Editing a minibinder against diamine acetyltransferase 2-like

The starting design is a 74-residue minibinder that lays its first strand alongside a strand of its target, diamine acetyltransferase 2-like from Sauria. Every structure and outcome here is a computed prediction, with nothing measured at the bench.

Target sequence: RSLAGYVLSSYTYSSWKGRNLYIDNFYVMPEFRGMRIGNSLLKEAAKAAWQQGCSELHMHVSYLKPENMSYLVRRGGENLTLQDGWRLFRFYGDRLFKMVDQSRA

Starting binder: QPDPVRRVLLILAYEDGRFEPFPFTAVERDGVLTAVPDDPDAVRLRIPRNGDRVIIVARDDVFVYQNGRLYERQ

Folding the sequences together gives this model.
């Protein structure tokens, strides 16, 4: 039995909105693209999120692949970067350590 | 401190149109998600950053995805 694609996701929690589902990975094998497997995977993830009482489903997509962004918009997704101007920031390694050390002083 | 735990949902899609959801609680170390140790049907998943190969361990089964195919190993 051959794998055509997969979704890897995690449940996240907001004290105000409760549980949400975040999709870490969304992959469809090249030979199965255009066969609606991606649509079905997204639907199954949304179904699971709905059944678990999630308020929202979230994911990041690369702007270097604009067809993926266009696809999500056609599925009713909101591009929060475009609409609200949000940017993702990361502090890791010694940068994260320096934040904790200084804030505790 | 205990390792951070994640509530994970893995959904596998097969070429015959079937879907298999795997909800589980896991810890992540070195890119491997391992189910909480008291789960007899532990699931592990490794997704290499640059490879097409995905190794999924579910219970006693090991699935290796390669070249568009999932292989069940015993």
């Amino acid at each position: 039995r051959s794998l055509a694609g997969y979704v890897l996701s995690s449940y996240t929690y907001s004290s105000w909105k409760g549980r949400n589902l975040y999709i870490d990975n969304f992959y469809v094998m090249p030979e199965f693209r255009g066969m609606r497997i991606g649509n079905s995977l997204l639907k199954e993830a949304a179904k699971a999120a709905w059944q678990q009482g999630c308020s929202e489903l979230h994911m990041h997509v690369s702007y270097l692949k604009p067809e993926n962004m266009s696809y999500l918009v056609r599925r009713g997704g909101e591009n929060l970067t475009l609409q609200d101007g949000w940017r993702l920031f990361r502090f890791y390694g010694d940068r994260l350590f320096k934040m904790v050390d200084q804030s505790r002083a | 401190q205990p390792d951070p735990v994640r509530r994970v949902l893995l959904i596998l899609a097969y070429e015959d149109g079937r879907f298999e959801p795997f909800p589980f609680t896991a810890v992540e170390r070195d890119g491997v998600l391992t189910a909480v140790p008291d789960d007899p049907d532990a699931v592990r998943l490794r997704i290499p950053r640059n490879g097409d190969r995905v190794i999924i361990v579910a219970r006693d089964d090991v699935f290796v995805y390669q070249n568009g195919r999932l292989y069940e190993r015993q």

Target residues are always introduced as the target's; all others belong to the binder. R7, L9, I11 and A13 form backbone hydrogen bonds along the stretch from target Y11 to A4, and E15 continues the pairing with target S2. On one face of this shared sheet, I11, A13 and F19 meet a helix around target L41. On the other, L10 and L45 rest on target L8, while L12, Y14 and L70 gather around target L3. Each candidate is made from the running best, initially this design, and compared with it.

1. Suppose V8S, I11L and L45M are introduced. V8 only grazes the target strand, I11 lies against target L41, E44 and A45, and L45 touches target L8. What happens to predicted binding? Probably little change at all, so the starting design stays. The pose does shift: S8 pairs with target S9, L11 moves to target L3, and M45 meets target Y6. R6 loses its bonds to target S10 and D24, and R7 trades target Y11 for new partners. The new contacts may roughly repay the lost ones.

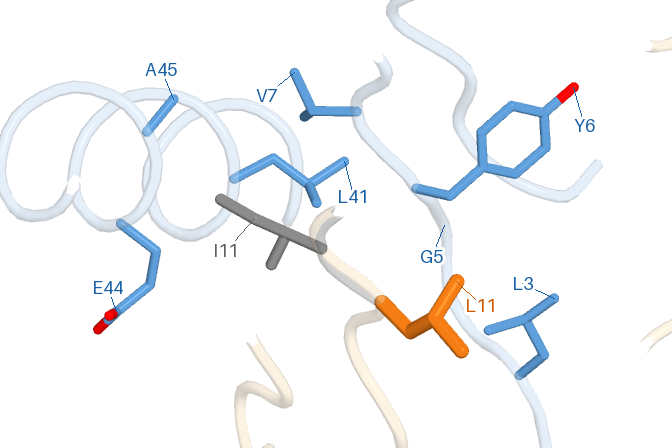
I11L is shown with target L3, V7, L41, E44 and A45, with the old side chain gray, the new one orange and target residues blue. Only one of the repeated predictions is pictured each time, with dashes for its possible hydrogen bonds; a bond that most other predictions lack is treated as absent in the text.

2. L12 touches target L3, loop residue E15 lies against target S2 and F32, and D52 has no lasting target contact. Would L12I, E15A and D52N make the binder worse or better? Neither, by prediction, and the edits are set aside. I12 only brushes the target and Y14 loses target L3, but A15 keeps the glutamate's backbone bond and packing partners. This suggests that position 15 can do without its charge.

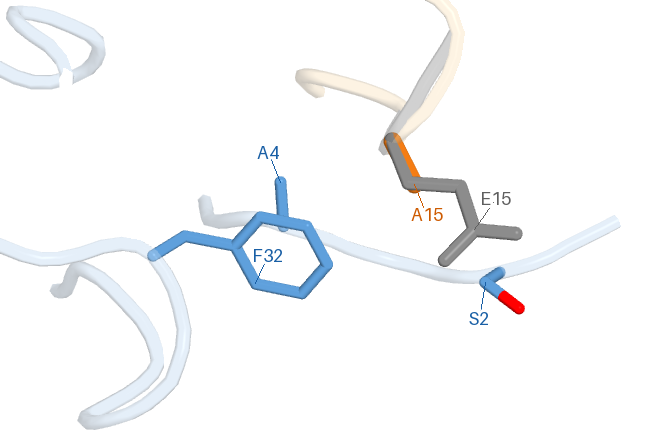
E15A is shown beside target S2, A4 and F32.

3. R7 pairs with target Y11, I11 with target V7, and A13 with target A4 and G5. Should you expect R7K, I11P and A13L to boost binding? No, expect a steep decline. No reliable bound arrangement emerges. Proline lacks the backbone NH used in strand pairing, and leucine may crowd the alanine's space, though their effects cannot be separated here.

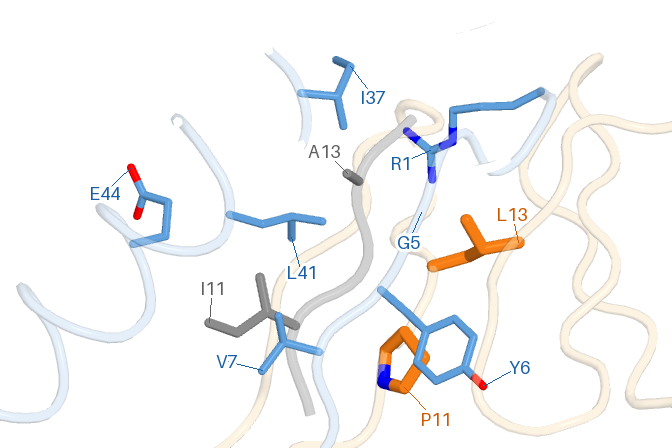
A13L and I11P are laid onto the earlier pose, near target G5, V7, I37 and L41.

4. Would the binder bind better or worse after L10I, A13I and L45K? Both leucines rest on target L8, and A13 tucks against target G5 and L41. The prediction is much worse, with the binder's placement left uncertain. Isoleucine may be too bulky at position 13, and lysine brings a charge to a nonpolar contact.

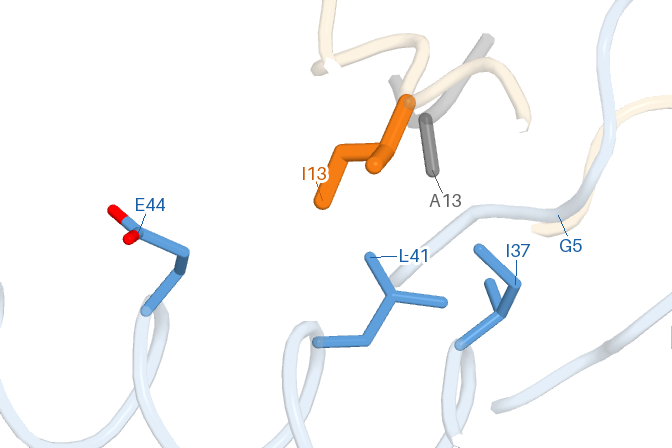
A13I is overlaid on the earlier pose among target G5, I37, L41 and E44.

5. E15 pairs with target S2, while L33 in the third strand and G68 in a loop make no regular target contact. Are E15V, L33A and G68P good or bad for binding? Very bad, as modelled, and no convincing complex forms. Contacts do not explain this. Shrinking L33 or forcing proline into a glycine loop might disturb the binder's own fold, but valine cannot be cleared.

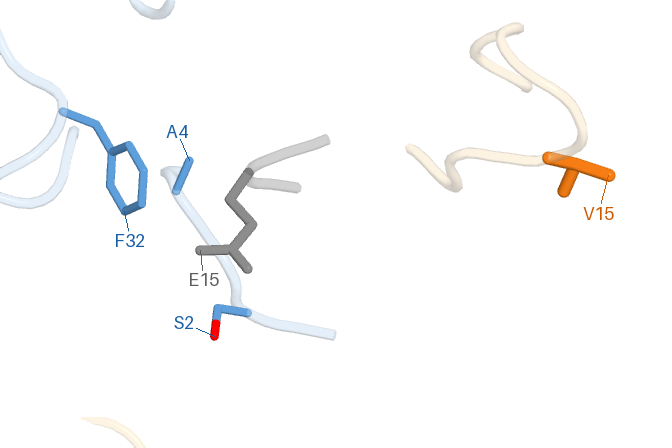
E15V is placed on the earlier pose beside target S2, A4 and F32.

6. L10 rests on target L8, I11 faces the target helix, and V54 skims target Y6. Do you agree that a candidate with L10E, I11Y and V54F beats the running best? The prediction disagrees: it binds far worse, with no dependable pose. Glutamate probably suits a leucine neighbour poorly, and tyrosine may overfill the space beside the helix.

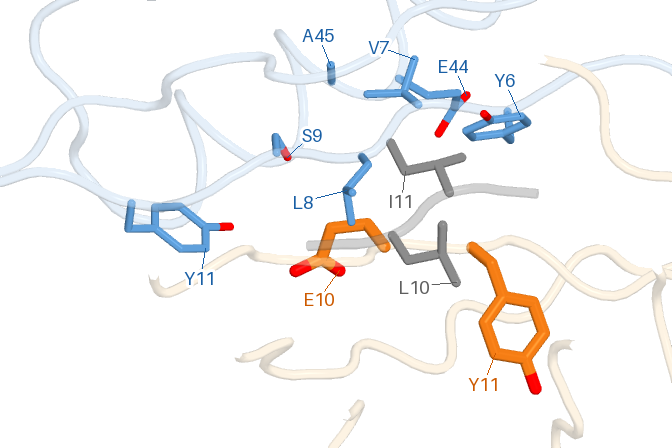
L10E and I11Y are laid onto the earlier pose with target V7, L8, E44 and A45.

7. Suppose the edits are E15Q, F19H and I47L. E15 touches target S2 and F32, F19 covers target S40, L41 and E44, and I47 hardly reaches target L8. What happens to binding? Little change is predicted, so the starting design remains. Q15 keeps the same partners, H19 hydrogen-bonds to target S40 but leaves target L41, and L47 settles on target L8. R6 loses its salt bridge to target D24. Gains and losses plausibly cancel.

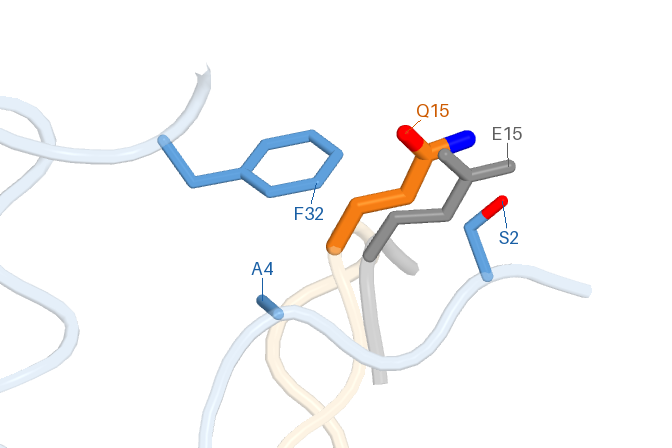
E15Q appears with target S2, A4 and F32.

8. Y14 lies against target R1 and L3, Y65 touches target Y27, and E72 has no consistent target partner. Would Y14W, Y65H and E72R make binding worse or better? Far better, by prediction, and all three edits enter the running best. W14 adds target S2 to its contacts, H65 keeps target Y27 while touching and hydrogen-bonding to target Y6, and R72 bonds to the backbone of target R1. I11 also gains target V7 and F19 gains target I37, though L9 loses target Y11. A broader ring and new hydrogen bonds probably secure this end of the interface, but no single edit can take the credit.

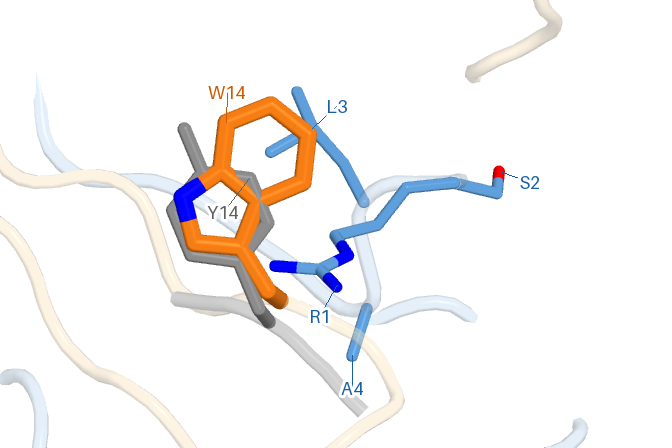
Y14W is shown against target R1, S2, L3 and A4.

9. L10 touches target L8, I56 touches target Y6, and R72 bonds to target R1. Should you expect a boost from L10F, I56V and R72F? No, expect a large decline. The candidate cannot be placed with confidence. Phenylalanine cannot supply arginine's side-chain hydrogen bond at position 72, and the size changes at 10 and 56 may spoil the fit along the target strand.

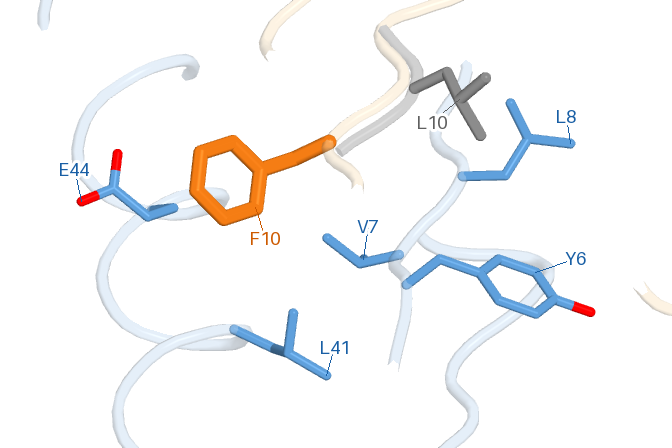
L10F is shown near target Y6, V7 and L8.

10. R7 lies on target Y11, close to the like charge of target R19; L9 pairs with target S9; and L70 nestles among target L3, Y6, Y27 and M29. Would binding be better or worse after R7A, L9Q and L70T? Far worse, according to the prediction. Both strand positions stay paired, and Q9 reaches target Y11 and A48. However, A7 no longer packs against target Y11, and T70 loses target L3 and Y6. Lost packing seems to outweigh any relief from charge repulsion.

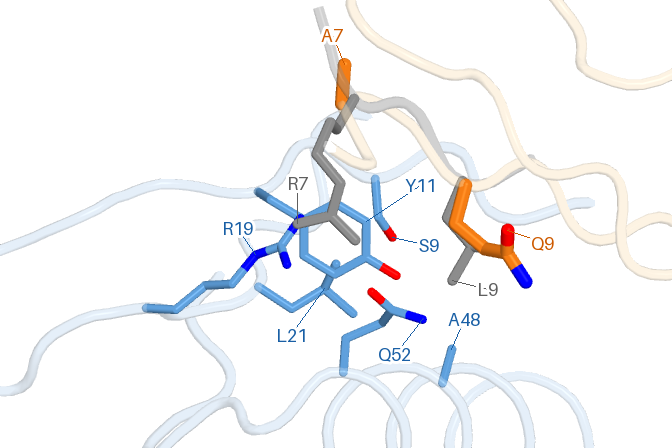
L9Q and R7A appear with target S9, Y11, R19 and A48.

11. R7 pairs with target Y11, W14 spans target R1 to L3, and H65 holds target Y6 and Y27. Are R7Y, W14F and H65L good or bad for binding? Very bad, as computed. Y7 loses the backbone bond, F14 loses target S2, and L65 keeps only its packing against target Y6. I11, I56 and L70 shed contacts too, suggesting that the interface loosens at both ends.

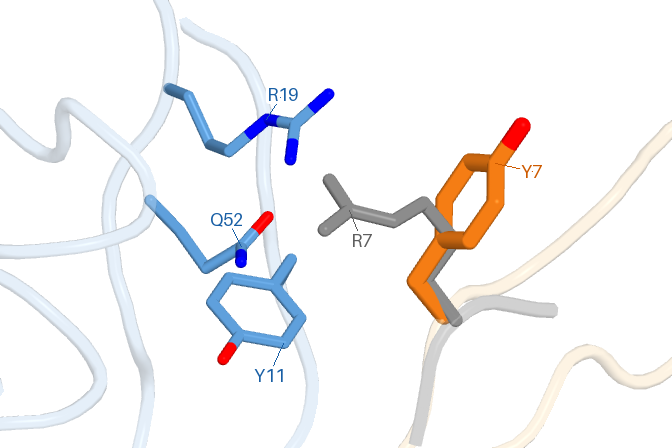
R7Y is shown beside target Y11, R19 and Q52.

12. L10 meets target L8, A13 meets target G5 and L41, and F63 covers target S2 and L3. Would you agree that L10I, A13K and F63T improve on the running best? The prediction says otherwise: binding is far worse and the pose unresolved. A long, charged lysine probably fits the alanine's snug site poorly, and threonine offers less surface than the ring it replaces.

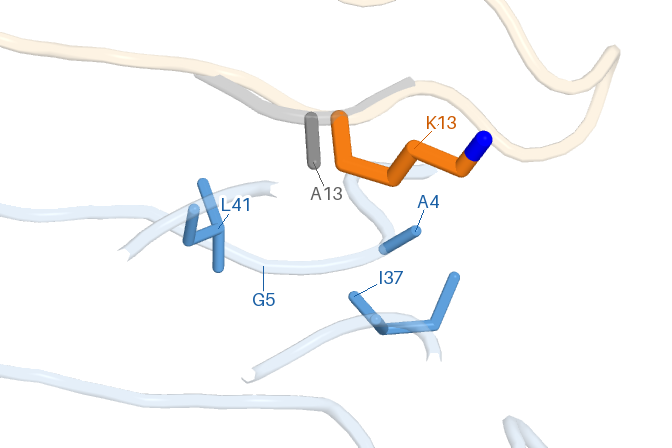
A13K is shown among target A4, G5, I37 and L41.

13. Suppose R18A, L45P and R72A are made. R18 sits near the positive charge of target R1, L45 touches target L8, and R72 bonds to the backbone of target R1. What happens to binding? It is predicted to weaken greatly. A18 removes the like-charge pairing, but P45 and A72 lose hold of the target, and I11, F19 and L70 give up contacts. Proline may distort the fourth strand, masking any benefit at position 18.

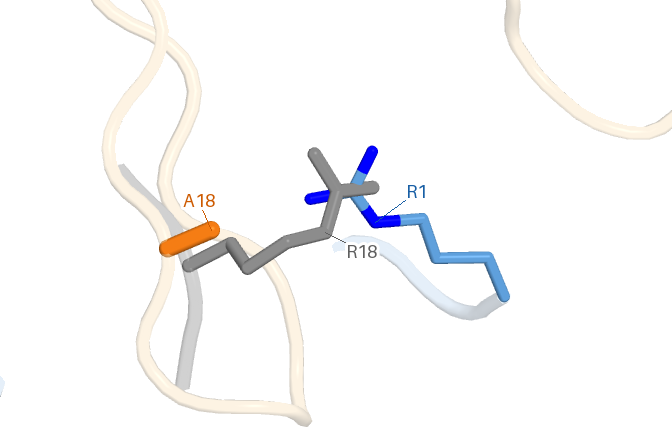
R18A is shown with target R1.

14. R7 lies on target Y11, A13 against target G5 and L41, and F63 over target S2 and L3. Would R7H, A13V and F63Q make this binder worse or better? Much worse, as modelled. H7 stays paired, V13 adds packing against target A4 and I37, and L9 gains target Y11 and L21. Yet Q63 scarcely reaches the target, H65 loses its hydrogen bond, and I11 and F19 lose target V7 and I37, respectively. Valine can evidently be accommodated, but perhaps at its neighbours' expense; the missing ring may also matter.

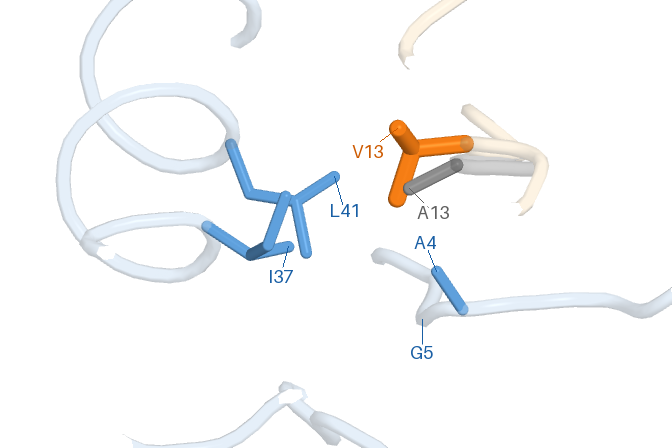
A13V appears among target A4, G5, I37 and L41.

15. L10 rests on target L8, R18 is near target R1, and F19 covers target I37, S40 and L41. Should you expect L10A, R18E and F19Y to boost binding? No, expect a decline. E18 forms a salt bridge with target R1, but A10 only grazes the strand and Y19 loses target I37. The charge attraction apparently fails to repay the lost nonpolar packing.

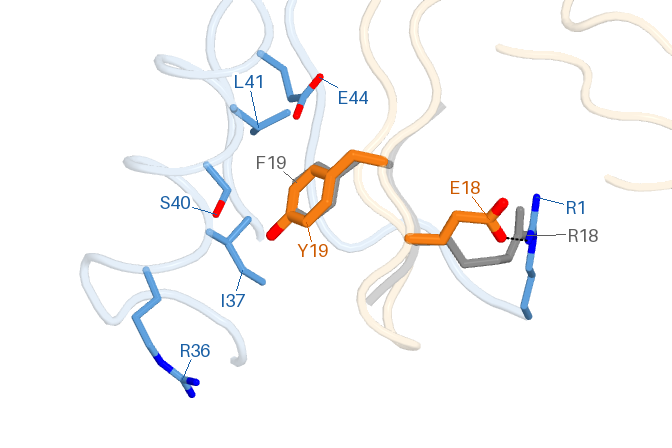
F19Y and R18E are shown with target R1, I37, S40 and L41.

16. I11 fits between target V7 and the helix, E15 bonds to target S2, and H65 bonds to target Y6. Would the binder do better or worse after I11W, E15N and H65L? Far worse, by prediction, with no trustworthy pose to inspect. Tryptophan is probably too large for position 11, and leucine cannot reproduce the histidine's hydrogen bond.

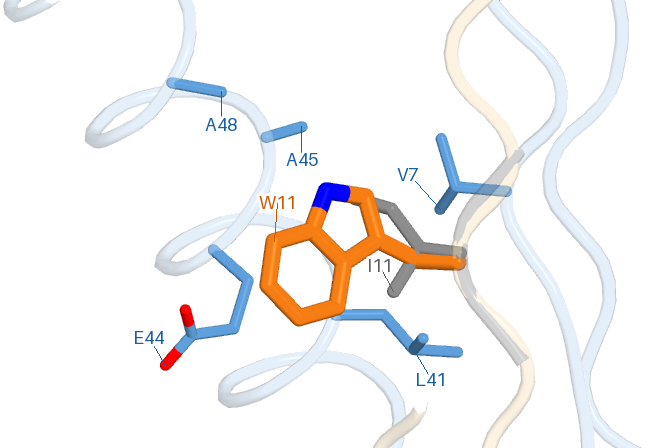
I11W is shown against target V7, L41, E44, A45 and A48.

17. I11 and A13 both touch target L41, while F63 lies over target S2 and L3. Do you agree that I11R, A13V and F63M make a better binder than the running best? The prediction disagrees: this one binds far worse and has no settled placement. Arginine could in principle pair with target E44, but its length and charge probably clash with the otherwise nonpolar site, especially with position 13 also enlarged.

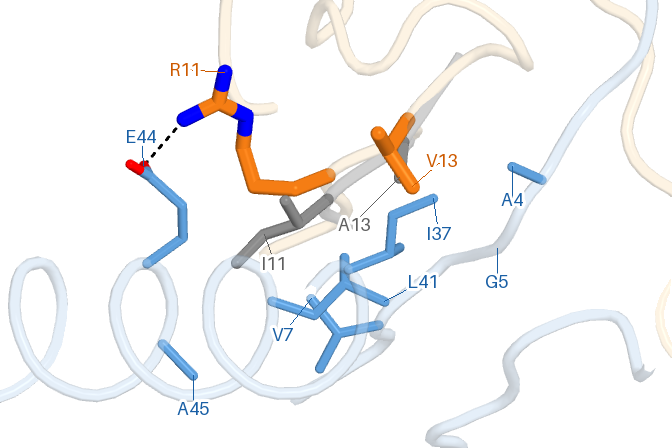
I11R and A13V appear with target G5, V7, I37, L41 and E44.

18. D61 brushes target R1, L70 contacts target L3, Y6, Y27 and M29, and R72 bonds to target R1. Are D61P, L70A and R72S good or bad for binding? Very bad, in the prediction. A70 retains only target L3, P61 and S72 have no lasting contact, and I11 loses its packing against target V7. The shorter side chains likely leave this flank poorly covered, and proline may strain the sixth strand.

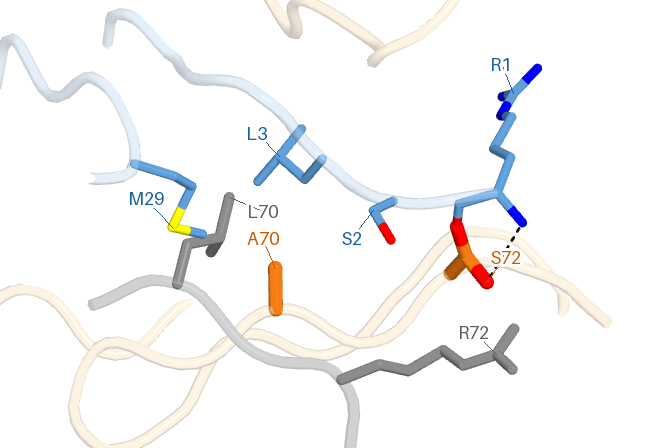
L70A and R72S are shown near target R1, S2, L3 and M29, with the old binder laid onto the new pose.

19. Suppose I11V, E15Q and P23D are introduced. I11 touches target V7, L41, E44 and A45, E15 touches target S2 and F32, and P23 in the second strand has no regular target partner. What happens to binding? It is predicted to improve, and this candidate becomes the running best. V11 stays paired and gives up only target A45, which L9 picks up along with target Y11 and L21. Q15 adds packing against target L3 and A4 and bonds to the backbone of target L3, while D23 touches and hydrogen-bonds to target Y11. The smaller valine may let the strand settle as polar contacts secure its ends. E15Q also appears in candidate 7 without a net gain, so the credit stays with the combination.

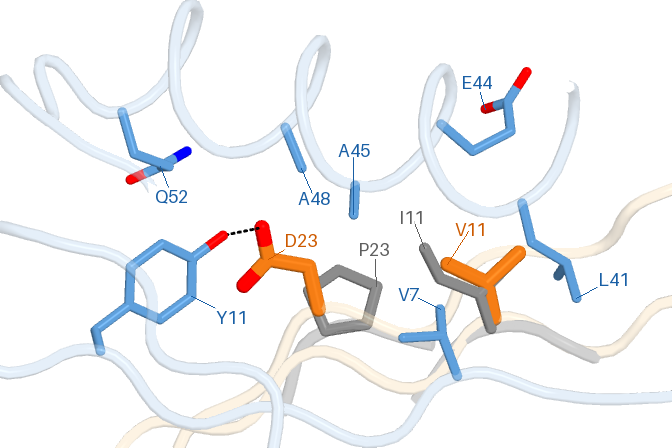
I11V and P23D are shown with target V7, Y11, L41, E44 and A45.

The best design overall is candidate 19, which carries I11V, Y14W, E15Q, P23D, Y65H and E72R and is predicted to bind far better than the start.

Final binder: QPDPVRRVLLVLAWQDGRFEPFDFTAVERDGVLTAVPDDPDAVRLRIPRNGDRVIIVARDDVFVHQNGRLYRRQ

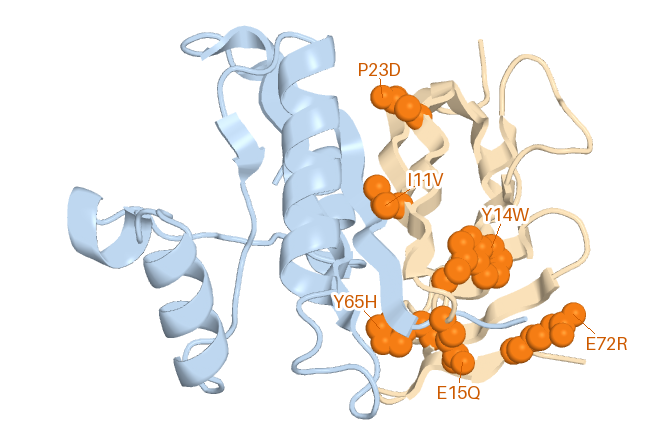
The whole final complex shows the target in pale blue and the binder in pale orange, with side chains that differ from the start as orange spheres.

What does this target want from a binder? The predictions favor an unbroken edge strand, with positions 7, 9, 11, 13 and 15 pairing along the backbone from target Y11 to S2. Facing the helix, they favor leucine at 9, a compact nonpolar valine or isoleucine at 11, a small alanine at 13 and phenylalanine at 19. On the other face, they favor L10 against target L8 and a generous nonpolar cluster of L12, W14, F63 and L70 around target L3.

Around this core, the favored designs add hydrogen bonds: H65 to target Y6, Q15 to the backbone of target L3, and D23 to target Y11. R72 is carried along, although its bond to target R1 is not among the final design's contacts.

The predictions argue against proline in the interface strands, bulky or charged residues at 11, anything larger than alanine at 13, and trimming the packing at 10, 63 or 70. Relieving charge repulsion at 7 or 18 does not pay when packing is lost with it. Because every candidate combines edits, each of these single-position preferences remains an inference.